Mutating a nanobody against a PTS system EIIB component

The target was N-acetylgalactosamine-specific PTS system EIIB component 1, from Enterobacteriaceae.

Target sequence: MSSPNILLTRIDNRLVHGQVGVTWTSTIGANLLVVVDDVVANDDIQQKLMGITAETYGFGIRFFTIEKTINVIGKAAPHQKIFLICRTPQTVRKLVEGGIDLKDVNVGNMHFSEGEKANQQ

Starting nanobody: EVQLVESGGGLVQAGGSLRLSCAASGFTFRLYDMGWYRQAPGKQRVVVASIGTDGSASYSNSVKGRFTISRDNAKNTVYLQMNSLKPEDTAVYYCAKISGFIGIGDGDEVDYWGQGTQVTVSS

Modelled complex:
């Protein structure tokens, strides 16, 4: 029942691409990317490509199915400052239906704010 | 290719000490949490200690106060200093690259395992 430190949730149909900086995860203080996608979680090639991109910007990265995410995200430690990346709004809906508390959700744009301000833009 | 190579195991008398080392390669070491796990004959592999990217450490209750996990990001190495060893510490010890969730776990959090190093503590 721990509350994982999820700093931002982003919906992006390309998931992790050339500049993770479209979300500026280093600016918000994240240190771990968690990609939630049932297809990529089973695709070694896509994981290697996204992994190279994430590590270039200084982030660890994980690839989970929706079900795995629901089951394990509560095990995240306080030092793990998570940027959660989902392909579609349906992915986010399923995570919320599974009991994950997502404070801030960003859709496909460069967006930086405190958690409370994301919804005003 | 991820590789984790443990060393430093061996036979030691109860009350003695050993220092395990794990040389890591094939990934950006400083970006990932690391752990030491152990498996006694016929038992499940269980966490002994874990260390975050920020250097924060967690220990199982059975080793708290006796074992110290540390990491050296310049050498891509994680260590386990084991003091006051007991026969119950006898096991194969495994270095682990953790999949981003650190804590006391059953190994479901581990991306890659090392081959293991035997530690035998005689009474």
């Amino acid at each position: 029942m721990s509350s994982p430190n999820i700093l931002l949730t982003r919906i992006d149909n390309r998931l992790v691409h050339g500049q993770v900086g479209v979300t500026w995860t280093s600016t918000i203080g994240a240190n771990l990317l968690v990609v939630v996608d049932d297809v990529v979680a089973n695709d070694d090639i896509q994981q290697k490509l996204m992994g190279i991109t994430a590590e270039t910007y200084g982030f660890g990265i994980r690839f989970f199915t929706i079900e795995k995410t629901i089951n394990v995200i509560g095990k995240a430690a306080p030092h793990q400052k998570i940027f959660l990346i989902c392909r579609t709004p349906q992915t986010v809906r399923k995570l919320v239906e599974g009991g994950i508390d997502l404070k801030d959700v960003n859709v496909g744009n460069m967006h930086f704010s405190e958690g409370e301000k994301a919804n005003q833009q | 290719e991820v590789q984790l190579v443990e060393s430093g195991g061996g036979l030691v008398q109860a009350g003695g000490s050993l220092r395990l080392s794990c040389a890591a390669s094939g990934f950006t070491f400083r970006l990932y949490d690391m752990g030491w796990y152990r498996q006694a004959p016929g038992k499940q592999r269980v966490v002994v200690a874990s260390i975050g990217t920020d250097g924060s450490a967690s220990y199982s209750n059975s080793v708290k106060g006796r074992f110290t996990i540390s990491r050296d990001n310049a050498k891509n190495t994680v260590y386990l200093q084991m003091n006051s060893l007991k026969p119950e510490d006898t096991a194969v010890y495994y270095c682990a690259k953790i999949s981003g969730f650190i804590g006391i776990g059953d190994g479901d959090e581990v991306d890659y395992w090392g081959q293991g190093t035997q530690v035998t503590v005689s009474s």

Every structure here, and every gain, loss or tie in binding, was computed rather than measured.

1. The binder, numbered sequentially like the target, was altered by Thr53 to Val, Ile102 to Leu and Glu109 to Asp. Its predicted grip loosened. Ile102 in CDR3 had rested against target Ala77 and His79, Thr53 in CDR2 had grazed that histidine, and Glu109 had no steady partner. The variant could not be placed reliably, leaving the cause unclear, and the starting design remained the current lead.

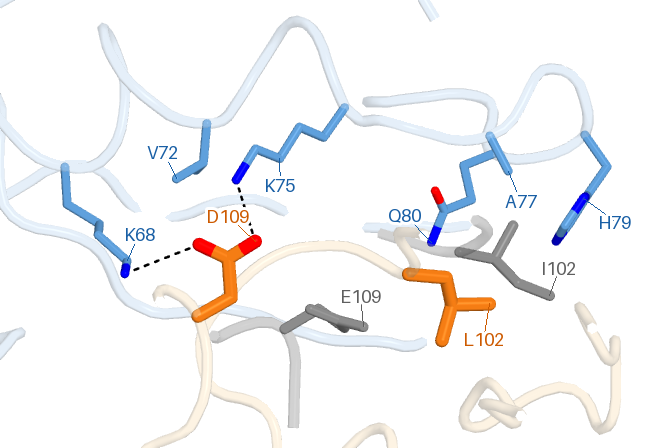
Ile102 to Leu and Glu109 to Asp, old side chains gray and new orange, with target residues including Lys75, Ala77 and His79 in blue. Each close-up shows one of several predicted models, with close polar atoms joined by dashes; a bond that most other predictions lack is treated as absent in the text.

2. The Tyr32 to Phe variant was built from the current lead and was predicted to be the weaker binder. This CDR1 tyrosine had hydrogen-bonded to target Glu55 and lain against target Gly60 and Arg62. Phenylalanine keeps the ring but lacks the hydroxyl, so losing that bond was a plausible cause, although no dependable complex emerged to confirm it.

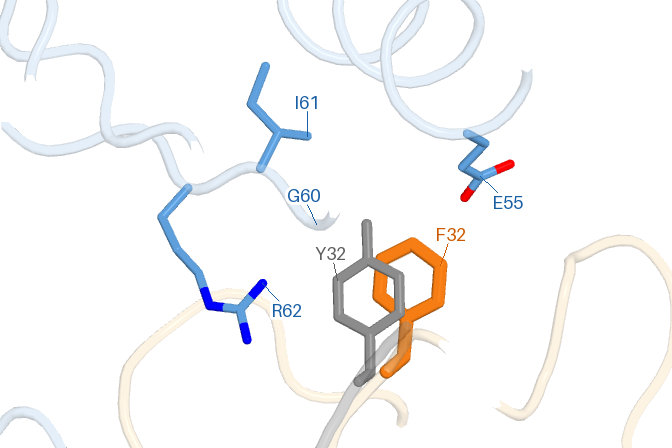
Tyr32 to Phe, with target Glu55, Gly60 and Arg62.

3. In the model, Leu31 to His appeared to leave the nanobody worse at binding. The CDR1 leucine had nestled against target Glu55, Gly58 and Phe59. A rigid, more polar ring may have suited that patch less well, but the variant's placement was uncertain.

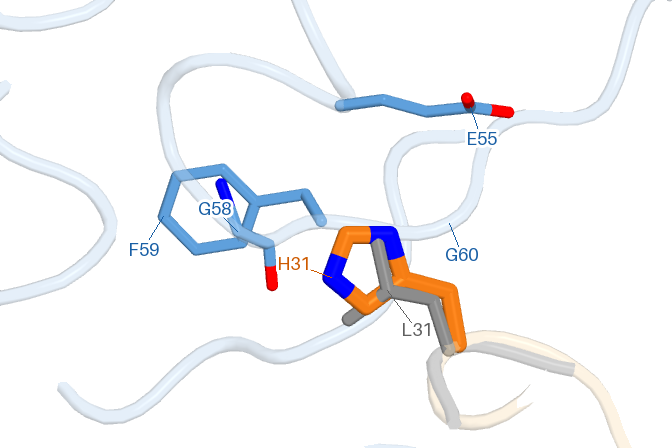
Leu31 to His, laid onto the earlier design's pose, with target Glu55, Gly58 and Phe59.

4. It seemed that Leu31 to Val, Asp54 to Pro and Gly100 to Arg left computed affinity lower. Besides shortening the leucine, these mutations changed a CDR2 residue touching target His79 and a CDR3 glycine whose backbone bonded to target Gln80. Proline restricts a loop and arginine adds bulk, but without a trustworthy structure no single mutation could be blamed.

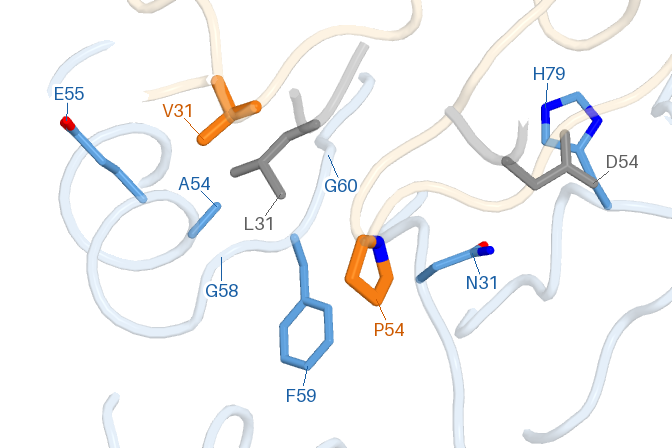
Leu31 to Val and Asp54 to Pro, with target Glu55, Phe59 and His79.

5. With Ser99 to Glu and Phe101 to Leu, the modelled interface bound worse. In CDR3, Ser99 had made a backbone hydrogen bond to target Arg62, while Phe101 had occupied a largely hydrophobic site including target Phe64, Val72, Ile73 and Ile82. Leucine may have filled it less fully, though the glutamate could also have been responsible, and the new contacts were unresolved.

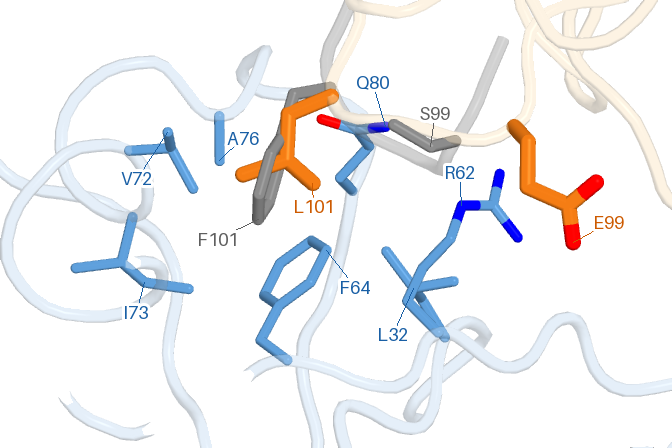
Phe101 to Leu and Ser99 to Glu, with target Arg62, Phe64, Val72 and Ile73.

6. For the Leu31 to Ser and Ser99 to Gly variant, predicted binding improved. The binder shifted, and Ser31 hydrogen-bonded to the backbone of target Phe59, sat against target Gly60, and used its own backbone to bond with target Ile61 and Arg62. A small side chain may have let CDR1 approach this strand, though neither mutation was tested alone. Gly99 only brushed target Arg62 and Phe64. Binder Thr28 and Tyr32 lost their hydrogen bonds to target Glu55, but binder Arg30 now touched that glutamate, and Thr28 reached target Gly51 and Ile52. This became the current lead.

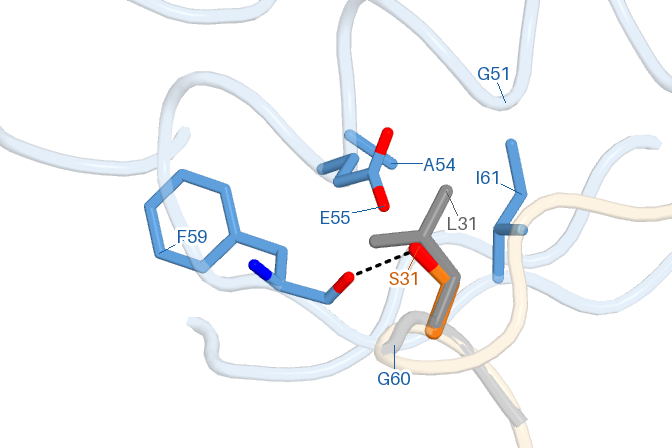
Leu31 to Ser, the old binder laid onto the new pose, with target Phe59, Gly60 and Ile61.

7. The binder was altered by Arg30 to Ile and Tyr112 to Phe, and its predicted grip loosened sharply. Arg30 had leaned on target Glu55, whereas Tyr112 in CDR3 had scarcely reached target Asp44. Removing a positive charge and a hydroxyl near acidic residues could have hurt at either site, but no reliable arrangement was found.

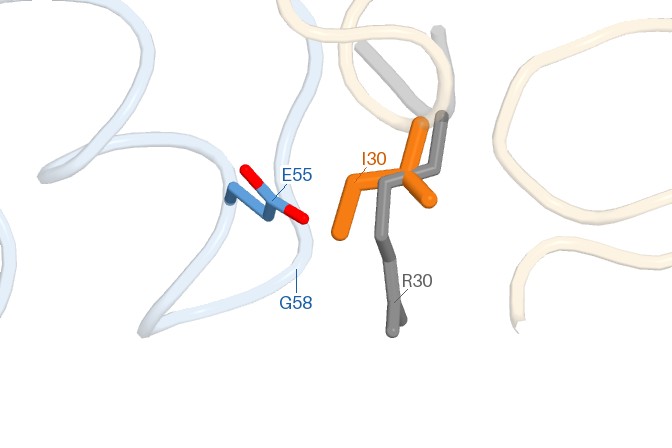
Arg30 to Ile, with target Glu55 and Gly58.

8. The Ile102 to Val variant, built from the current lead, was computed to be neither appreciably stronger nor weaker. In the shifted binder, neither side chain kept a steady target contact, which probably explained why trimming a carbon mattered little. Isoleucine was retained.

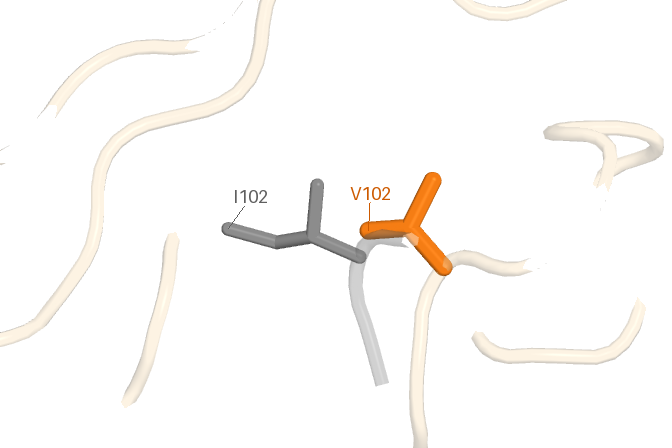
Ile102 to Val, with no target residue close enough to draw.

9. In the model, Gly99 to Glu appeared to make binding far worse. The glycine had lightly touched target Arg62 and Phe64. A glutamate might be expected to pair with that arginine, yet no convincing complex resulted. Perhaps there was too little room, or the loop needed glycine's flexibility.

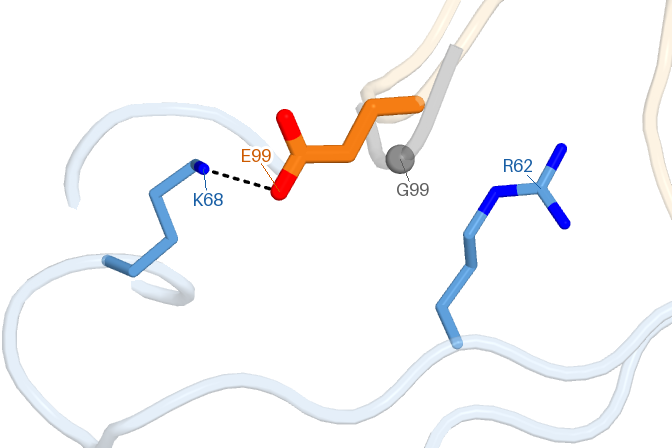
Gly99 to Glu, with target Arg62 and Lys68.

10. Ser31 to Leu, Gly103 to Ala and Gly107 to Ala seemed to leave predicted affinity lower. The binder shifted, and Leu31 returned to target Glu55, Gly58 and Phe59, giving up the serine's hydrogen bonds. Binder Tyr32 regained its bond to target Glu55, but Thr28 and Arg30 lost the helix contacts acquired in trial 6. In CDR3, Ala103 grazed target Lys75 and Ala107 had no steady partner. Position 31 was therefore the likeliest cause, though it was not isolated.

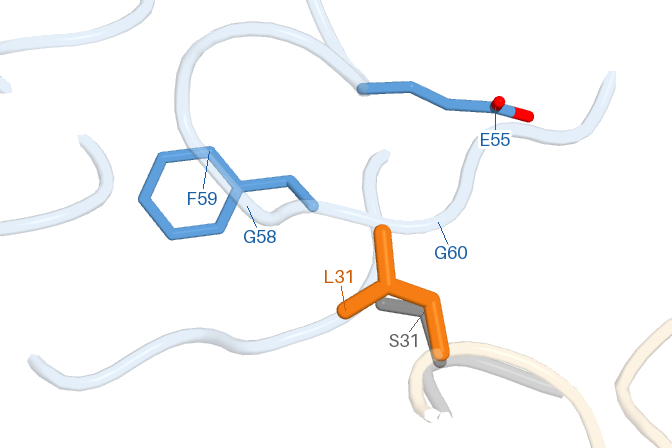
Ser31 to Leu, the old binder laid onto the new pose, with target Glu55, Gly58 and Phe59.

11. With Ser31 to Asn, Phe101 to Glu and Tyr112 to Arg, the modelled interface bound far worse. Asparagine enlarged the residue beside target Gly60, glutamate put a charge where an aromatic ring had met hydrophobic side chains, and arginine replaced a marginal contact with target Asp44. Losing the ring looked especially costly on chemical grounds, but the variant had no dependable placement to check.

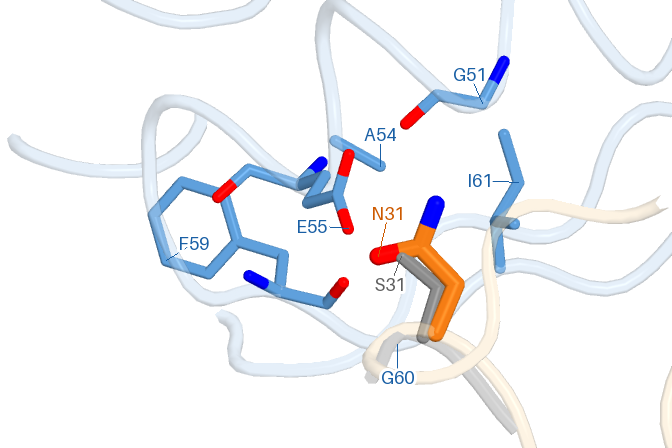
Ser31 to Asn, laid onto the earlier design's pose, with target Phe59, Gly60 and Ile61.

12. For Thr53 to Leu, Ile104 to Thr and Glu109 to Asp, binding was predicted to improve. The larger Leu53 settled against target Gly60, which threonine had only skimmed. Binder position 104 lost its contact with target Lys75, while Asp109 just reached that lysine. Binder Phe101 also gained contact with target Val34 and backbone hydrogen bonds to target Arg62 and Gln80, suggesting a better-seated CDR3. The credit could not be divided, and all three mutations entered the current lead.

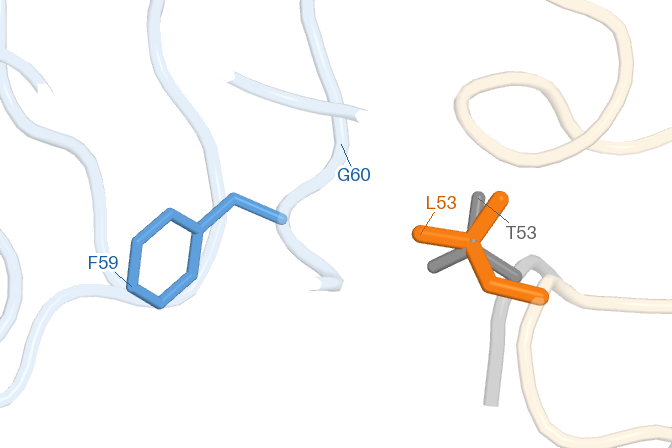
Thr53 to Leu, with target Phe59 and Gly60.

13. The binder was altered by Gly103 to Ala alone, and its predicted grip tightened. Neither residue steadily touched the target, so contacts did not explain the gain, although alanine may have steadied CDR3. The mutation joined the current lead despite having been part of a losing combination in trial 10.

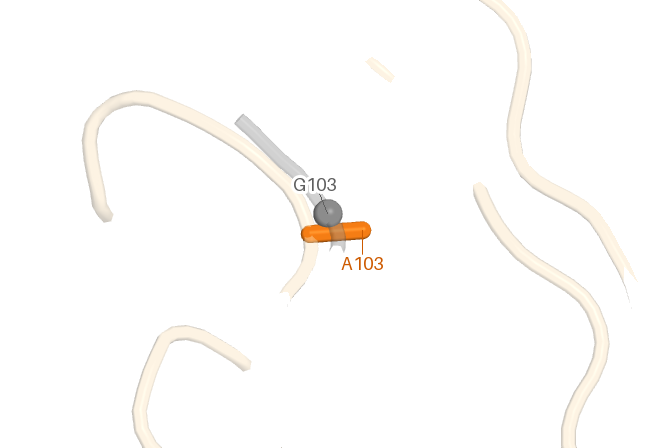
Gly103 to Ala, with no target residue close enough to draw.

14. The Thr28 to Leu variant was built from the current lead and was predicted to be much weaker. Leucine kept contact with target Gly51 and Glu55 but exchanged Ile52 for Lys48 on that helix. Further along CDR1, Ser31 lost its backbone bond to target Ile61, Tyr32 traded contact with target Ile61 for Arg62, and Asp33 lost its salt bridge to target Arg62. The longer side chain may have levered the loop out of position.

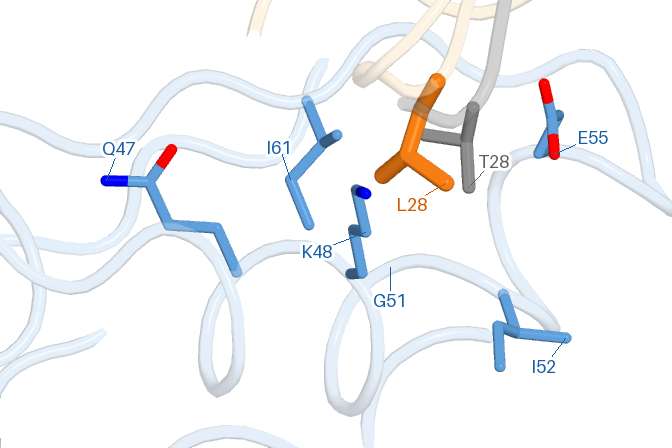
Thr28 to Leu, with target Lys48, Gly51, Ile52 and Glu55.

15. In the model, Phe27 to Ile and Tyr112 to Leu appeared to worsen binding. Tyr112 had by now formed a hydrogen bond to target Asp44, while Phe27 in CDR1 only brushed target Lys48. Neither replacement held a steady contact. The missing bond was a reasonable explanation, though Phe27 might also have supported its loop.

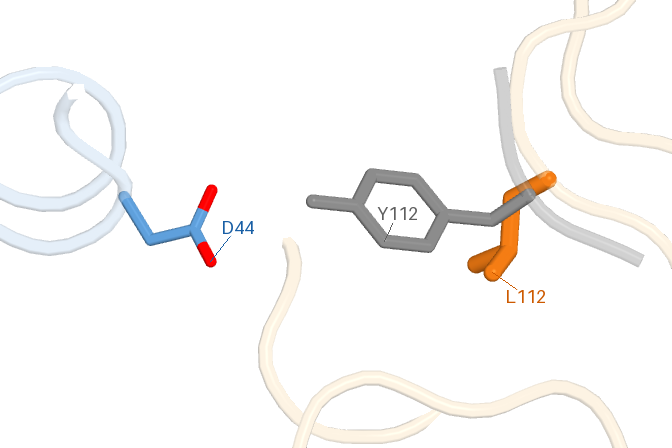
Tyr112 to Leu, with target Asp44.

16. It seemed that Ser31 to Trp and Gly99 to Leu left computed affinity far lower. Both original residues were small and lay by the target strand carrying Arg62, where the serine made backbone hydrogen bonds. Crowding at either position was plausible, but the variant could not be positioned with confidence.

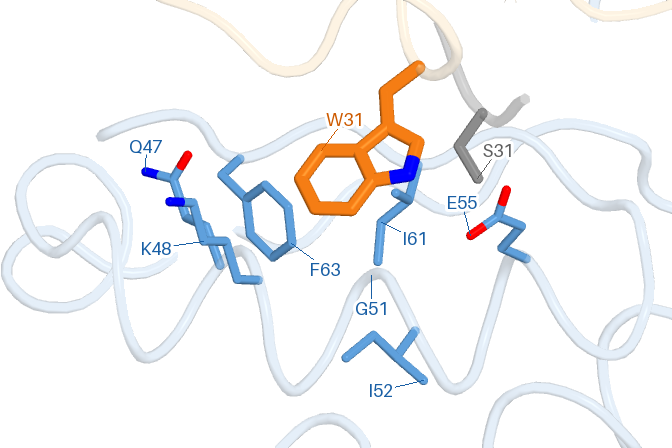
Ser31 to Trp, with target Gly51, Ile52, Glu55 and Ile61.

The best design came from trial 13 and carried Leu31 to Ser, Thr53 to Leu, Ser99 to Gly, Gly103 to Ala, Ile104 to Thr and Glu109 to Asp. It was predicted to bind far better than the start, with a confidently modelled interface.

Final sequence: EVQLVESGGGLVQAGGSLRLSCAASGFTFRSYDMGWYRQAPGKQRVVVASIGLDGSASYSNSVKGRFTISRDNAKNTVYLQMNSLKPEDTAVYYCAKIGGFIATGDGDDVDYWGQGTQVTVSS

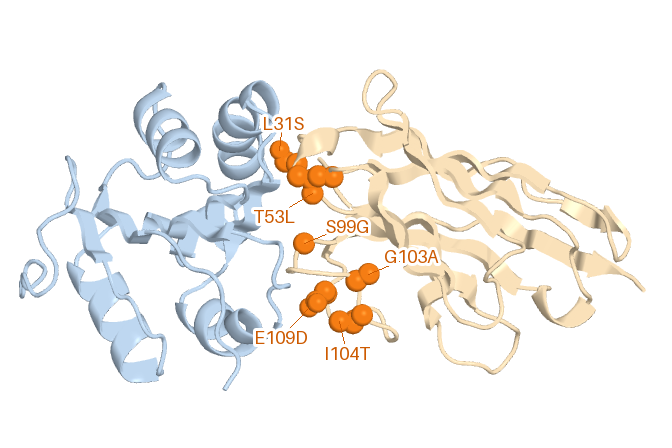
The final complex, target pale blue and binder pale orange, with side chains that differ from the start as orange spheres.

The predictions favored a binder that hydrogen-bonded closely along target Phe59 to Arg62 and placed an aromatic Phe101 in the hydrophobic site around target Phe64, Val72 and Ile73. In CDR1, that meant a small, polar Ser31, a compact Thr28 against the helix, Arg30 beside target Glu55, Tyr32 against target Ile61, and an acidic Asp33 paired with target Arg62. In CDR3, the Gly100 backbone bonded to target Arg62, Asp108 formed a salt bridge with target Lys75, and Tyr112 hydrogen-bonded to target Asp44. Binder Ala103 helped without a steady contact, while Leu53 and Gly99 arrived only in combinations. The predictions argued against leucine at binder position 28, phenylalanine at 32, histidine at 31 and glutamate at 99. Less directly, combined mutations warned against other bulky residues at 31 or 99 and against replacing Arg30, Phe101 or Tyr112.